Engineer: The target is a DUF2294 family protein, with this sequence: MASTATRNGREISVEKEISRGIVAIYKEYLGRGPTTARTSITPHASVTTLEDSLTKAEGTLVAEGQEETVREIRRKFQSAMRADITALVEGVTGRKTCAFLSDHDTEPDVAIEAVVFEPEHRD

The starting minibinder is: SGLSAAEEAAIERELVRVLRQMLEAAEGDEEAMEEQEEAIRQVKDPESRRFLEEPFAVVREVRDRNQ

Here is the predicted structure of the unmutated complex.
């Protein structure tokens, strides 16, 4: 749960580090990244929302009434990205994770990447 | 007899690779589209091949309409 306040613009918060890492993973798998990524970390999960990540080909498919096909394509990519996203979140937070939940809504163009932490509670 | 977890993972990796290639081919020339069509034909898993065929056909149709 360590979050560092930005001081003089030189320190990167855990949330920003995760956001930047997920954008990079999206670029690696899809060839382009979203224009906006925002991460929120709670005691239970790291949740990132991503806006404007559809490729031109996917946009064409949506315009042709193929929204469900695009969601299925995105589920394949998101399944493939699971290991990289999970490793990023674990590495940045120092926490173990137990679940990965991912989905994409094509209108508005928004994706969500949620990584659930293992419970740390004791007694 | 069903597929092992390793075999299923390999099928997924190939599908994702060809999907990424399809997304790129939509921005390319006719040679890129022909290469994508061939790549889809070479996908071993029949379900993966069928999954790729419809969106590729839509992308090609729109491209042809806009030429």
């Amino acid at each position: 749960m360590a979050s560092t306040a930005t001081r003089n613009g030189r320190e990167i918060s855990v949330e920003k580090e995760i956001s930047r890492g997920i954008v990079a993973i999206y670029k690696e798998y899809l060839g382009r990244g979203p224009t906006t990524a925002r991460t929120s970390i709670t005691p239970h999960a790291s949740v990132t929302t991503l806006e404007d990540s559809l490729t031109k080909a996917e946009g064409t498919l949506v315009a042709e009434g193929q929204e469900e096909t695009v969601r299925e394509i995105r589920r394949k990519f998101q399944s493939a990205m699971r290991a990289d996203i999970t490793a990023l979140v674990e590495g940045v937070t120092g926490r173990k994770t137990c679940a990965f939940l991912s989905d994409h809504d094509t209108e508005p163009d928004v994706a969500i990447e949620a990584v659930v932490f293992e419970p740390e509670h004791r007694d | 007899s069903g597929l092992s977890a390793a075999e299923e993972a390999a099928i997924e990796r190939e599908l994702v690779r060809v999907l990424r290639q399809m997304l790129e081919a939509a921005e390319g020339d006719e040679e890129a589209m022909e290469e994508q069509e061939e790549a889809i034909r070479q996908v071993k898993d029949p379900e993966s091949r069928r999954f790729l065929e419809e969106p590729f056909a839509v992308v090609r149709e729109v491209r042809d309409r806009n030429q």

Analyst: Every structure and outcome here comes from computational prediction, with nothing measured in a lab.

Engineer: The first mutant is L23V. The binder's Leu23, in helix 1, rests against the target's Glu58 and Phe77. Does the substitution sacrifice predicted binding strength?

Analyst: Yes, a great deal of predicted strength is sacrificed, so the starting design remains the incumbent. Val23 touches the target's Thr55 instead, and the binder's Arg20 also loses touch with Phe77. Valine's branched side chain may sit poorly in this helix.

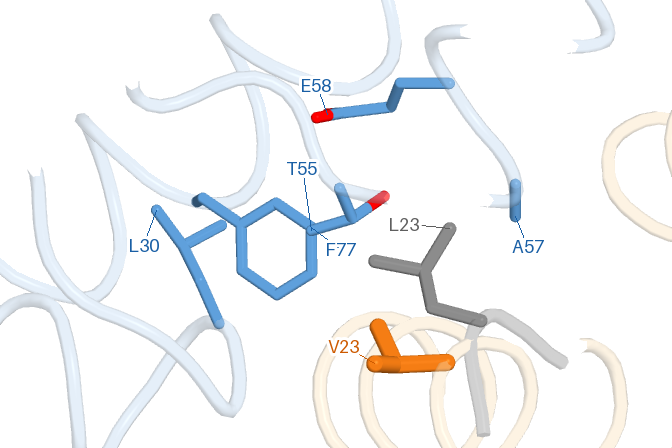
L23V, with the old side chain gray, the new one orange, and target residues including Thr55, Glu58 and Phe77 blue. Throughout, dashed lines are the polar contacts of just the one model drawn; the text counts only contacts that most of the models share.

Engineer: The binder's Leu19, one turn earlier, lies against the target's Ile73, Lys76 and Phe77. With L19I, is modelled binding tightened or loosened?

Analyst: Loosened, by the look of the prediction. Ile19 keeps Ile73 and Phe77 but misses Lys76. The two side chains are the same size and similarly greasy, so shape probably matters here.

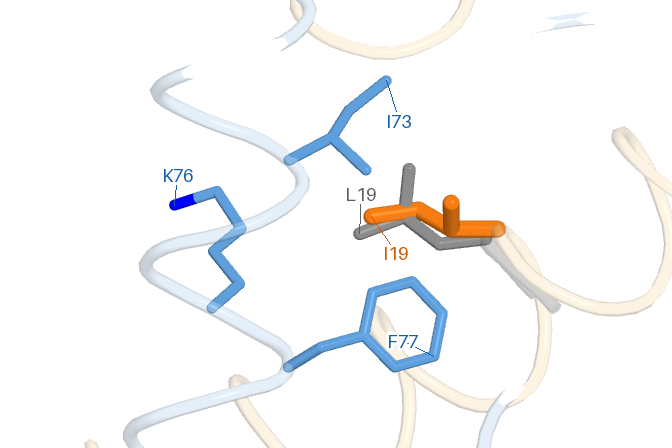
L19I beside the target's Ile73, Lys76 and Phe77.

Engineer: Val16, also in the binder's helix 1, nestles among the target's Lys76, Phe77 and Ala80. Could V16E give a tighter predicted hold?

Analyst: No, a far looser hold is predicted. Glu16 retains only Ala80, and the hydrogen bond from the binder's Glu12 to the target's Ser79 disappears. A carboxylate is likely costly to bury on this largely nonpolar patch, even with a lysine nearby.

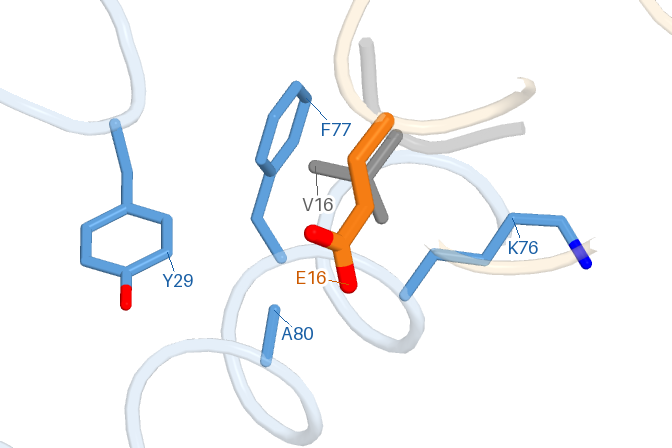
V16E with the target's Tyr29, Lys76, Phe77 and Ala80.

Engineer: L19K replaces the binder leucine that meets the target's Ile73, Lys76 and Phe77. Is the binder expected to attach better than before?

Analyst: No, it is expected to attach much less well. The mutant has no reliably predicted placement, so its contacts can't be read. Presumably a charged amine is unwelcome between hydrophobic side chains and the target's own lysine.

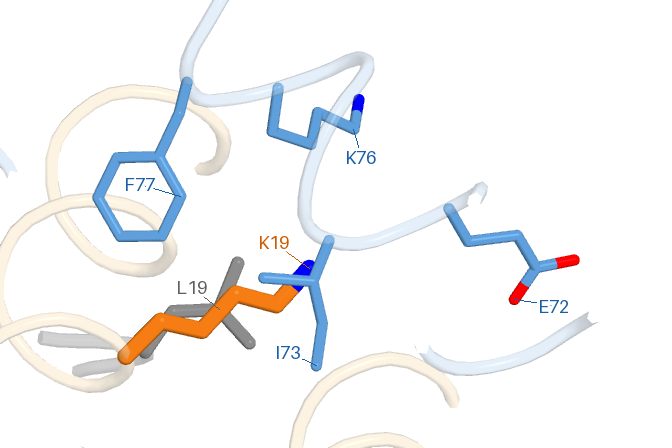
L19K with the target's Glu72, Ile73, Lys76 and Phe77.

Engineer: The binder's Arg20, in helix 1, hydrogen-bonds to the target's backbone at Glu28 and Tyr29 and leans on Leu30 and Phe77. Does R20F sacrifice computed strength?

Analyst: Yes, computed strength falls sharply. Phe20 touches the target's Tyr29, Leu30, Thr55, Glu58, Ile73 and Phe77, but makes no backbone hydrogen bonds. The binder's Leu15 and Leu19 also lose the target's Lys76, and Leu19 loses Phe77. The ring's broad contact apparently can't repay the missing polar anchor and the disturbed packing.

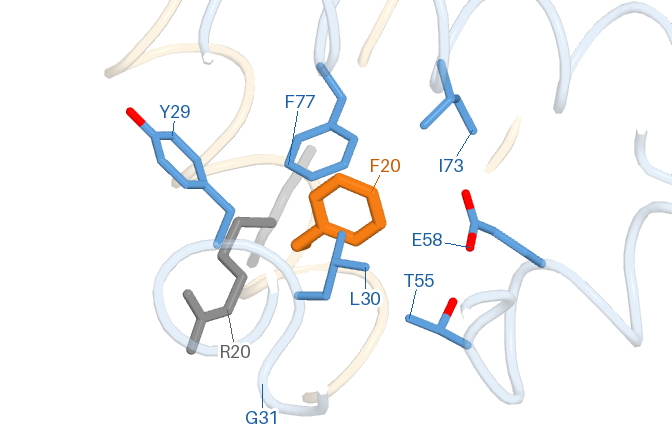
R20F among target residues including Tyr29, Leu30, Ile73 and Phe77.

Engineer: V16F puts a ring where the binder's valine meets the target's Lys76, Phe77 and Ala80. Is predicted binding tightened or loosened?

Analyst: Greatly loosened, as modelled. Phe16 still reaches Phe77 and Ala80 but gives up Lys76. Being hydrophobic seems insufficient at a site that probably fits something compact.

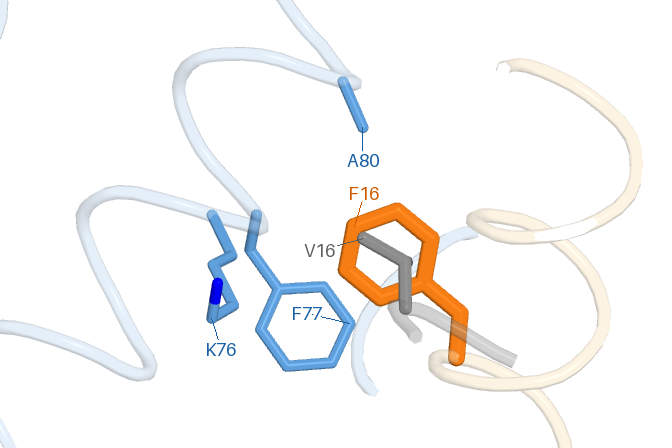
V16F against the target's Lys76, Phe77 and Ala80.

Engineer: In helix 3, the binder's Val58 touches the target's Leu61, Glu64 and Gln66. Could V58M tighten the modelled hold?

Analyst: No, the modelled hold stays similar, and valine is kept. Met58 lies along the target's Gln66 and Thr69, while the binder's Phe51 and Pro55 part from the target's Ile73 and Leu61, respectively. This fairly polar region seems to allow more than one arrangement.

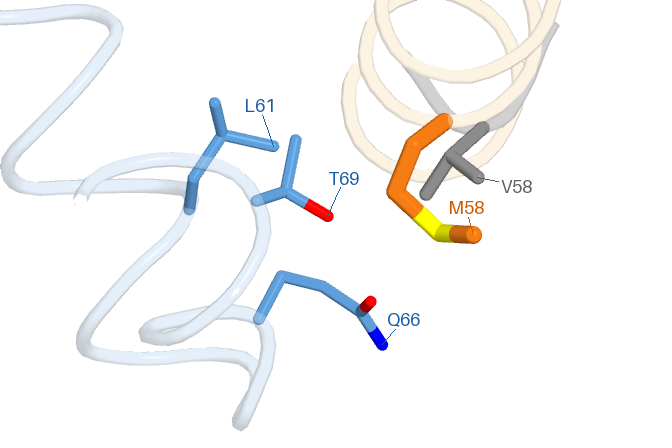
V58M, with the old binder laid onto the new pose, near the target's Leu61, Gln66 and Thr69.

Engineer: Back to the binder's Val16 and its target partners Lys76, Phe77 and Ala80. After V16W, is the binder predicted to attach better?

Analyst: No, it attaches far less well in the prediction. Trp16 keeps Phe77 and Ala80 and reaches the target's Tyr29, but loses Lys76. Glutamate and phenylalanine lose that contact too, which suggests the site needs both small size and nonpolar character.

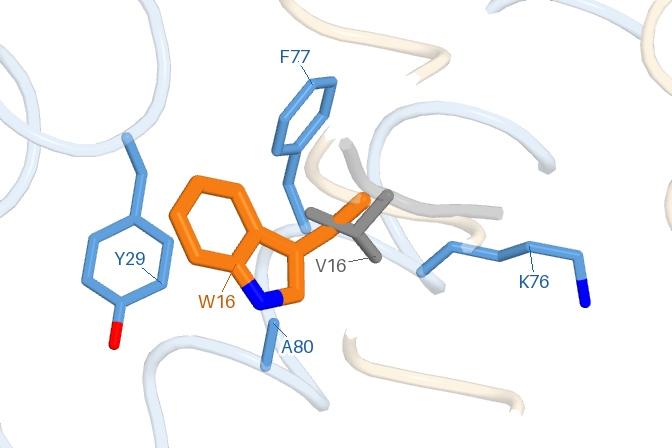
V16W beside the target's Tyr29, Lys76, Phe77 and Ala80.

Engineer: R20W replaces the binder arginine that bonds to the target's Glu28 and Tyr29 backbone and lies over Leu30 and Phe77. Does it sacrifice expected strength?

Analyst: Yes, the expected loss is large. Trp20 contacts the target's Leu30, Gly31 and Phe77, but its ring NH doesn't take over the hydrogen bonds. Both aromatic substitutions point to arginine's value as a long, flexible donor to backbone carbonyls.

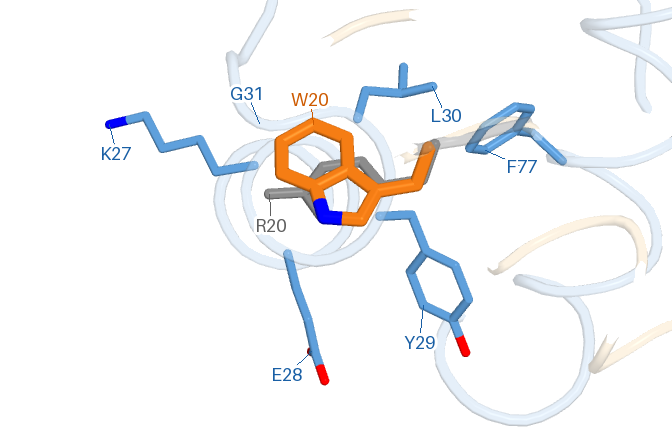
R20W with the target's Lys27 through Gly31, and Phe77.

Engineer: The binder's Glu12, in helix 1, touches and hydrogen-bonds to the target's Ser79. With E12Y, is computed binding tightened or loosened?

Analyst: Loosened, going by the computation. Tyr12 rests on the target's Lys76 and Ser79, with its hydrogen bond now going to the Lys76 backbone. That may be a poor exchange for a charged carboxylate paired with the serine.

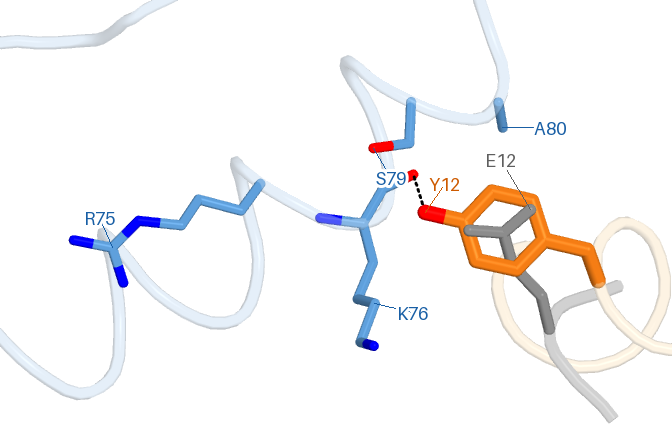
E12Y near the target's Arg75, Lys76, Ser79 and Ala80.

Engineer: L23A trims the binder leucine that sits against the target's Glu58 and Phe77. Could it give a tighter predicted hold?

Analyst: No, the predicted hold is much the same, so the starting design is still the incumbent. Ala23 touches the target's Thr55, and the contact changes match those of L23V, so they don't explain why valine fares so much worse. Alanine's greater comfort in a helix is one possibility.

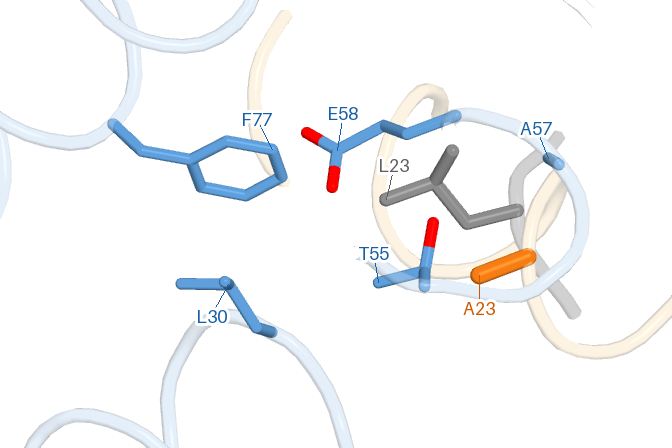
L23A with target residues including Thr55, Glu58 and Phe77.

Engineer: The binder's Glu35, in helix 2, has no consistent contact with the target. After E35R, does the modelled binder attach better?

Analyst: Yes, it is modelled to attach better, and this mutant becomes the incumbent. Arg35 has no lasting target contact either, but packing shifts elsewhere. The binder's Val16 gains the target's Tyr29. Binder residues Leu23 and Pro55 gain the target's Ile73 while leaving Phe77 and Leu61, respectively, and the binder's Phe51 leaves Ile73. The effect looks indirect, perhaps from easing repulsion within a very acidic binder.

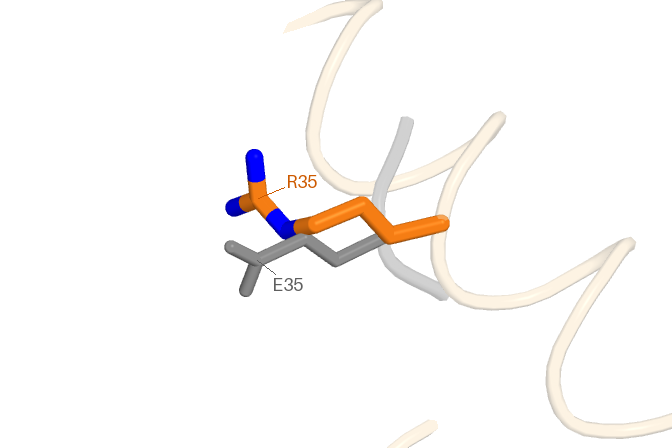
E35R, with no target residue close enough to be drawn.

Engineer: With Arg35 carried forward, V59I enlarges the binder valine in helix 3 that touches the target's Leu61. Does it sacrifice predicted strength?

Analyst: Yes, predicted strength drops. Ile59 still meets only Leu61. Packing lost with E35R returns, but the binder's Val16 leaves the target's Tyr29, and the binder's Glu12 no longer nestles against the target's Ser79 and Ala80. The altered shape may tilt the binder at helix 1's expense.

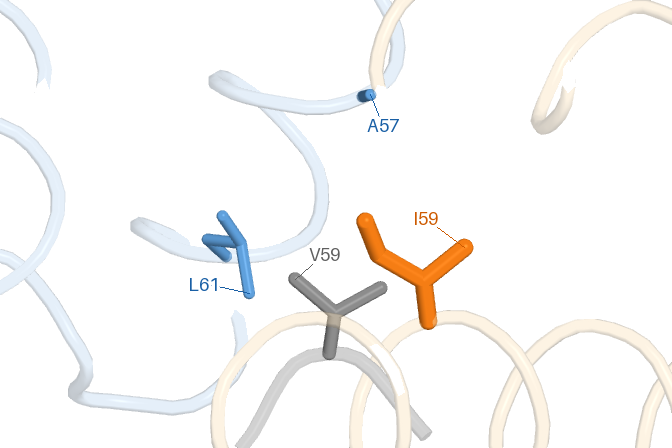
V59I beside the target's Ala57 and Leu61.

Engineer: In the incumbent, the binder's Pro55 sits in helix 3 against the target's Ile73. With P55A, is modelled binding tightened or loosened?

Analyst: Tightened, according to the prediction, so the incumbent now carries E35R and P55A. Ala55 only grazes Ile73, while the binder's Phe51 regains its contact with that residue. Proline lacks the backbone NH that a helix uses for hydrogen bonding, so replacing it plausibly lets helix 3 settle and seat Phe51 better.

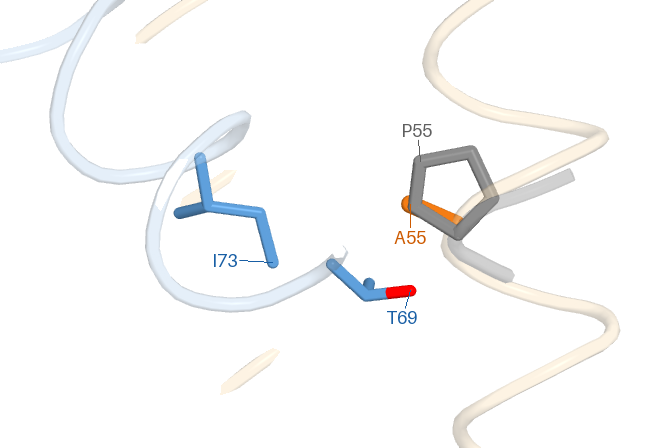
P55A near the target's Thr69 and Ile73.

Engineer: The binder's Leu23 now contacts the target's Ala57 and Glu58. Could L23Y tighten the computed hold?

Analyst: No, the computed hold stays similar, and leucine remains. Tyr23 keeps both partners, adds the target's Thr55 and Ile73, and hydrogen-bonds to Glu58. The binder's Glu27 gains a salt bridge to the target's Lys56, but the binder's Arg20 comes off the target's Phe77. That loss and the cost of stripping water from polar groups may cancel the gains.

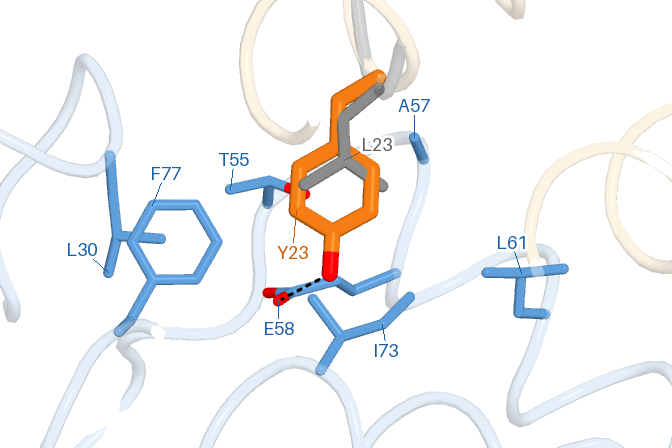
L23Y among target residues including Thr55, Ala57, Glu58 and Ile73.

Engineer: The binder's Val59 still touches just Leu61 on the target. After V59F, is the binder expected to attach better?

Analyst: No, it is expected to attach about as before, so valine stays. Phe59 spreads across the target's Ala57, Leu61 and Ile73, while the binder's Leu23 trades the target's Ala57 for Phe77. There seems to be room for a ring, so isoleucine's trouble is more likely shape than bulk.

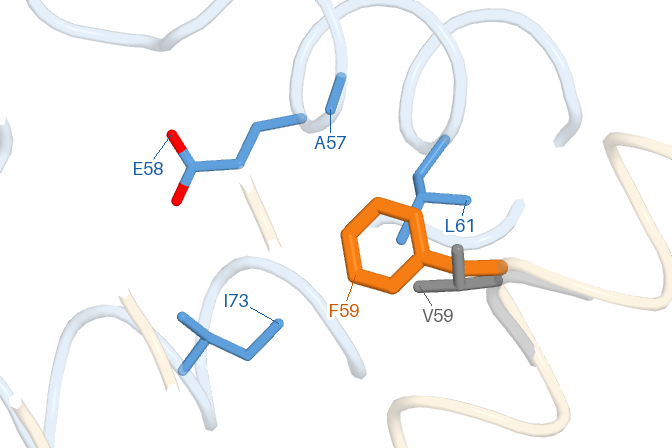
V59F with the target's Ala57, Glu58, Leu61 and Ile73.

Engineer: Gly2 lies in a loop at the binder's N terminus, with no regular target partner. Does G2N sacrifice modelled strength?

Analyst: No, modelled strength is preserved, though without a gain the incumbent stands. Asn2 finds no partner either, so this position probably has little bearing on the interface.

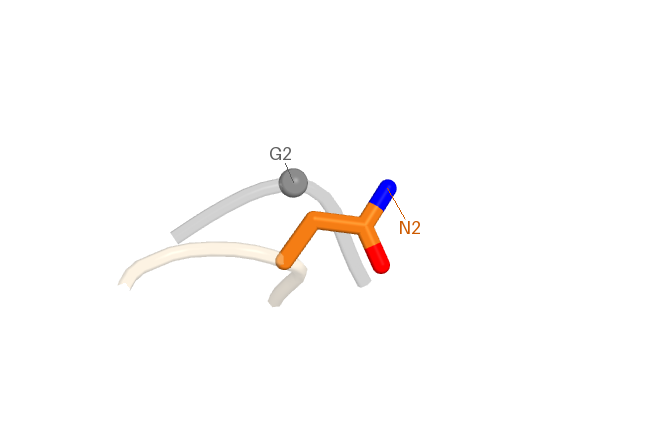
G2N, with no target residue near enough to appear.

Engineer: The binder's Glu27, in helix 1, lies against the target's Lys56 and Ala57 and hydrogen-bonds to the Ala57 backbone. With E27D, is predicted binding tightened or loosened?

Analyst: Seemingly neither, in the prediction, and glutamate is retained. The shorter Asp27 keeps Lys56 but loses Ala57 along with the hydrogen bond. That bond may be worth little, and a negative charge near the lysine may suffice.

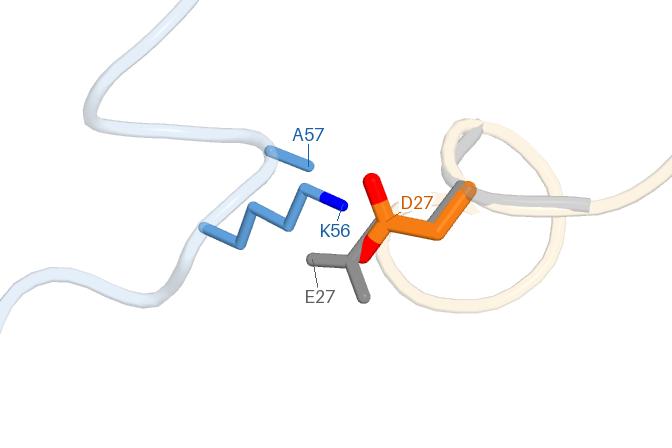
E27D beside the target's Lys56 and Ala57.

Engineer: The binder's Ala55 just brushes the target's Ile73. Could A55G give a tighter expected hold?

Analyst: No, the expected hold is similar, so alanine stays. Gly55 makes no persistent target contact. That supports the idea that the gain from P55A comes from removing proline, with alanine's methyl group adding little.

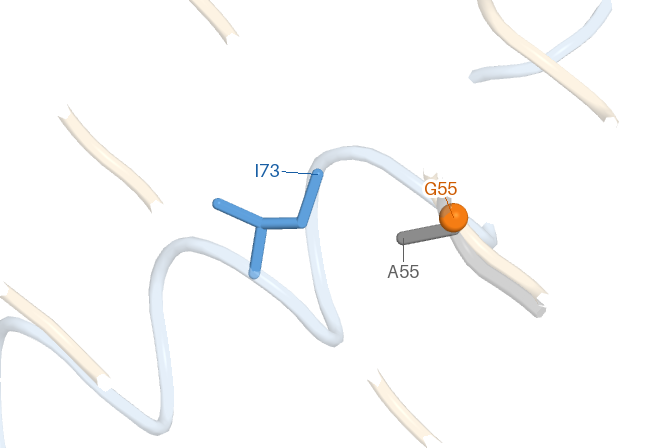
A55G near the target's Ile73.

Engineer: Which design is best overall?

Analyst: The incumbent with E35R and P55A, which is predicted to bind far better than the starting design and has a confidently modelled interface. Its sequence is: SGLSAAEEAAIERELVRVLRQMLEAAEGDEEAMERQEEAIRQVKDPESRRFLEEAFAVVREVRDRNQ

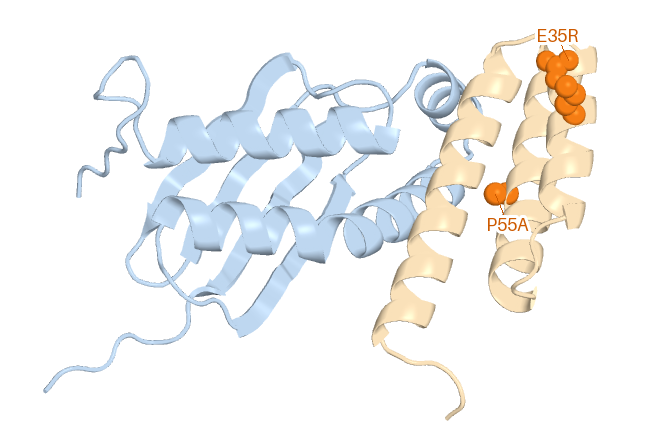
The whole final complex, with the target pale blue, the binder pale orange, and the binder's Arg35 and Ala55 side chains as orange spheres.

Engineer: What does this target want from a binder?

Analyst: The predictions favor a closely fitted nonpolar core on helix 1. That means a compact valine at binder position 16, against the target's Tyr29, Lys76, Phe77 and Ala80, and a leucine at 19, against Ile73, Lys76 and Phe77. The binder's Leu15 and Phe51 also cover Lys76, though neither is varied.

Around that core they favor polar anchors: the binder's Arg20 bonded to the target's Glu28 backbone, and the binder's Glu12 bonded to the target's Ser79. In the final model, binder residues Arg13 and Arg65 also form salt bridges with the target's Asp84 and Glu64, respectively, of untested importance. Both gains arise at positions left with little or no target contact: arginine at 35, and a small residue in place of proline at 55.

The binder's periphery is more forgiving, accepting alanine or tyrosine at 23, aspartate at 27, methionine at 58 and phenylalanine at 59, although extra contacts there bring no predicted gain. The predictions argue against glutamate or large rings at 16, lysine or isoleucine at 19, aromatic replacements at 12 and 20, and even the conservative-looking valine at 23 and isoleucine at 59.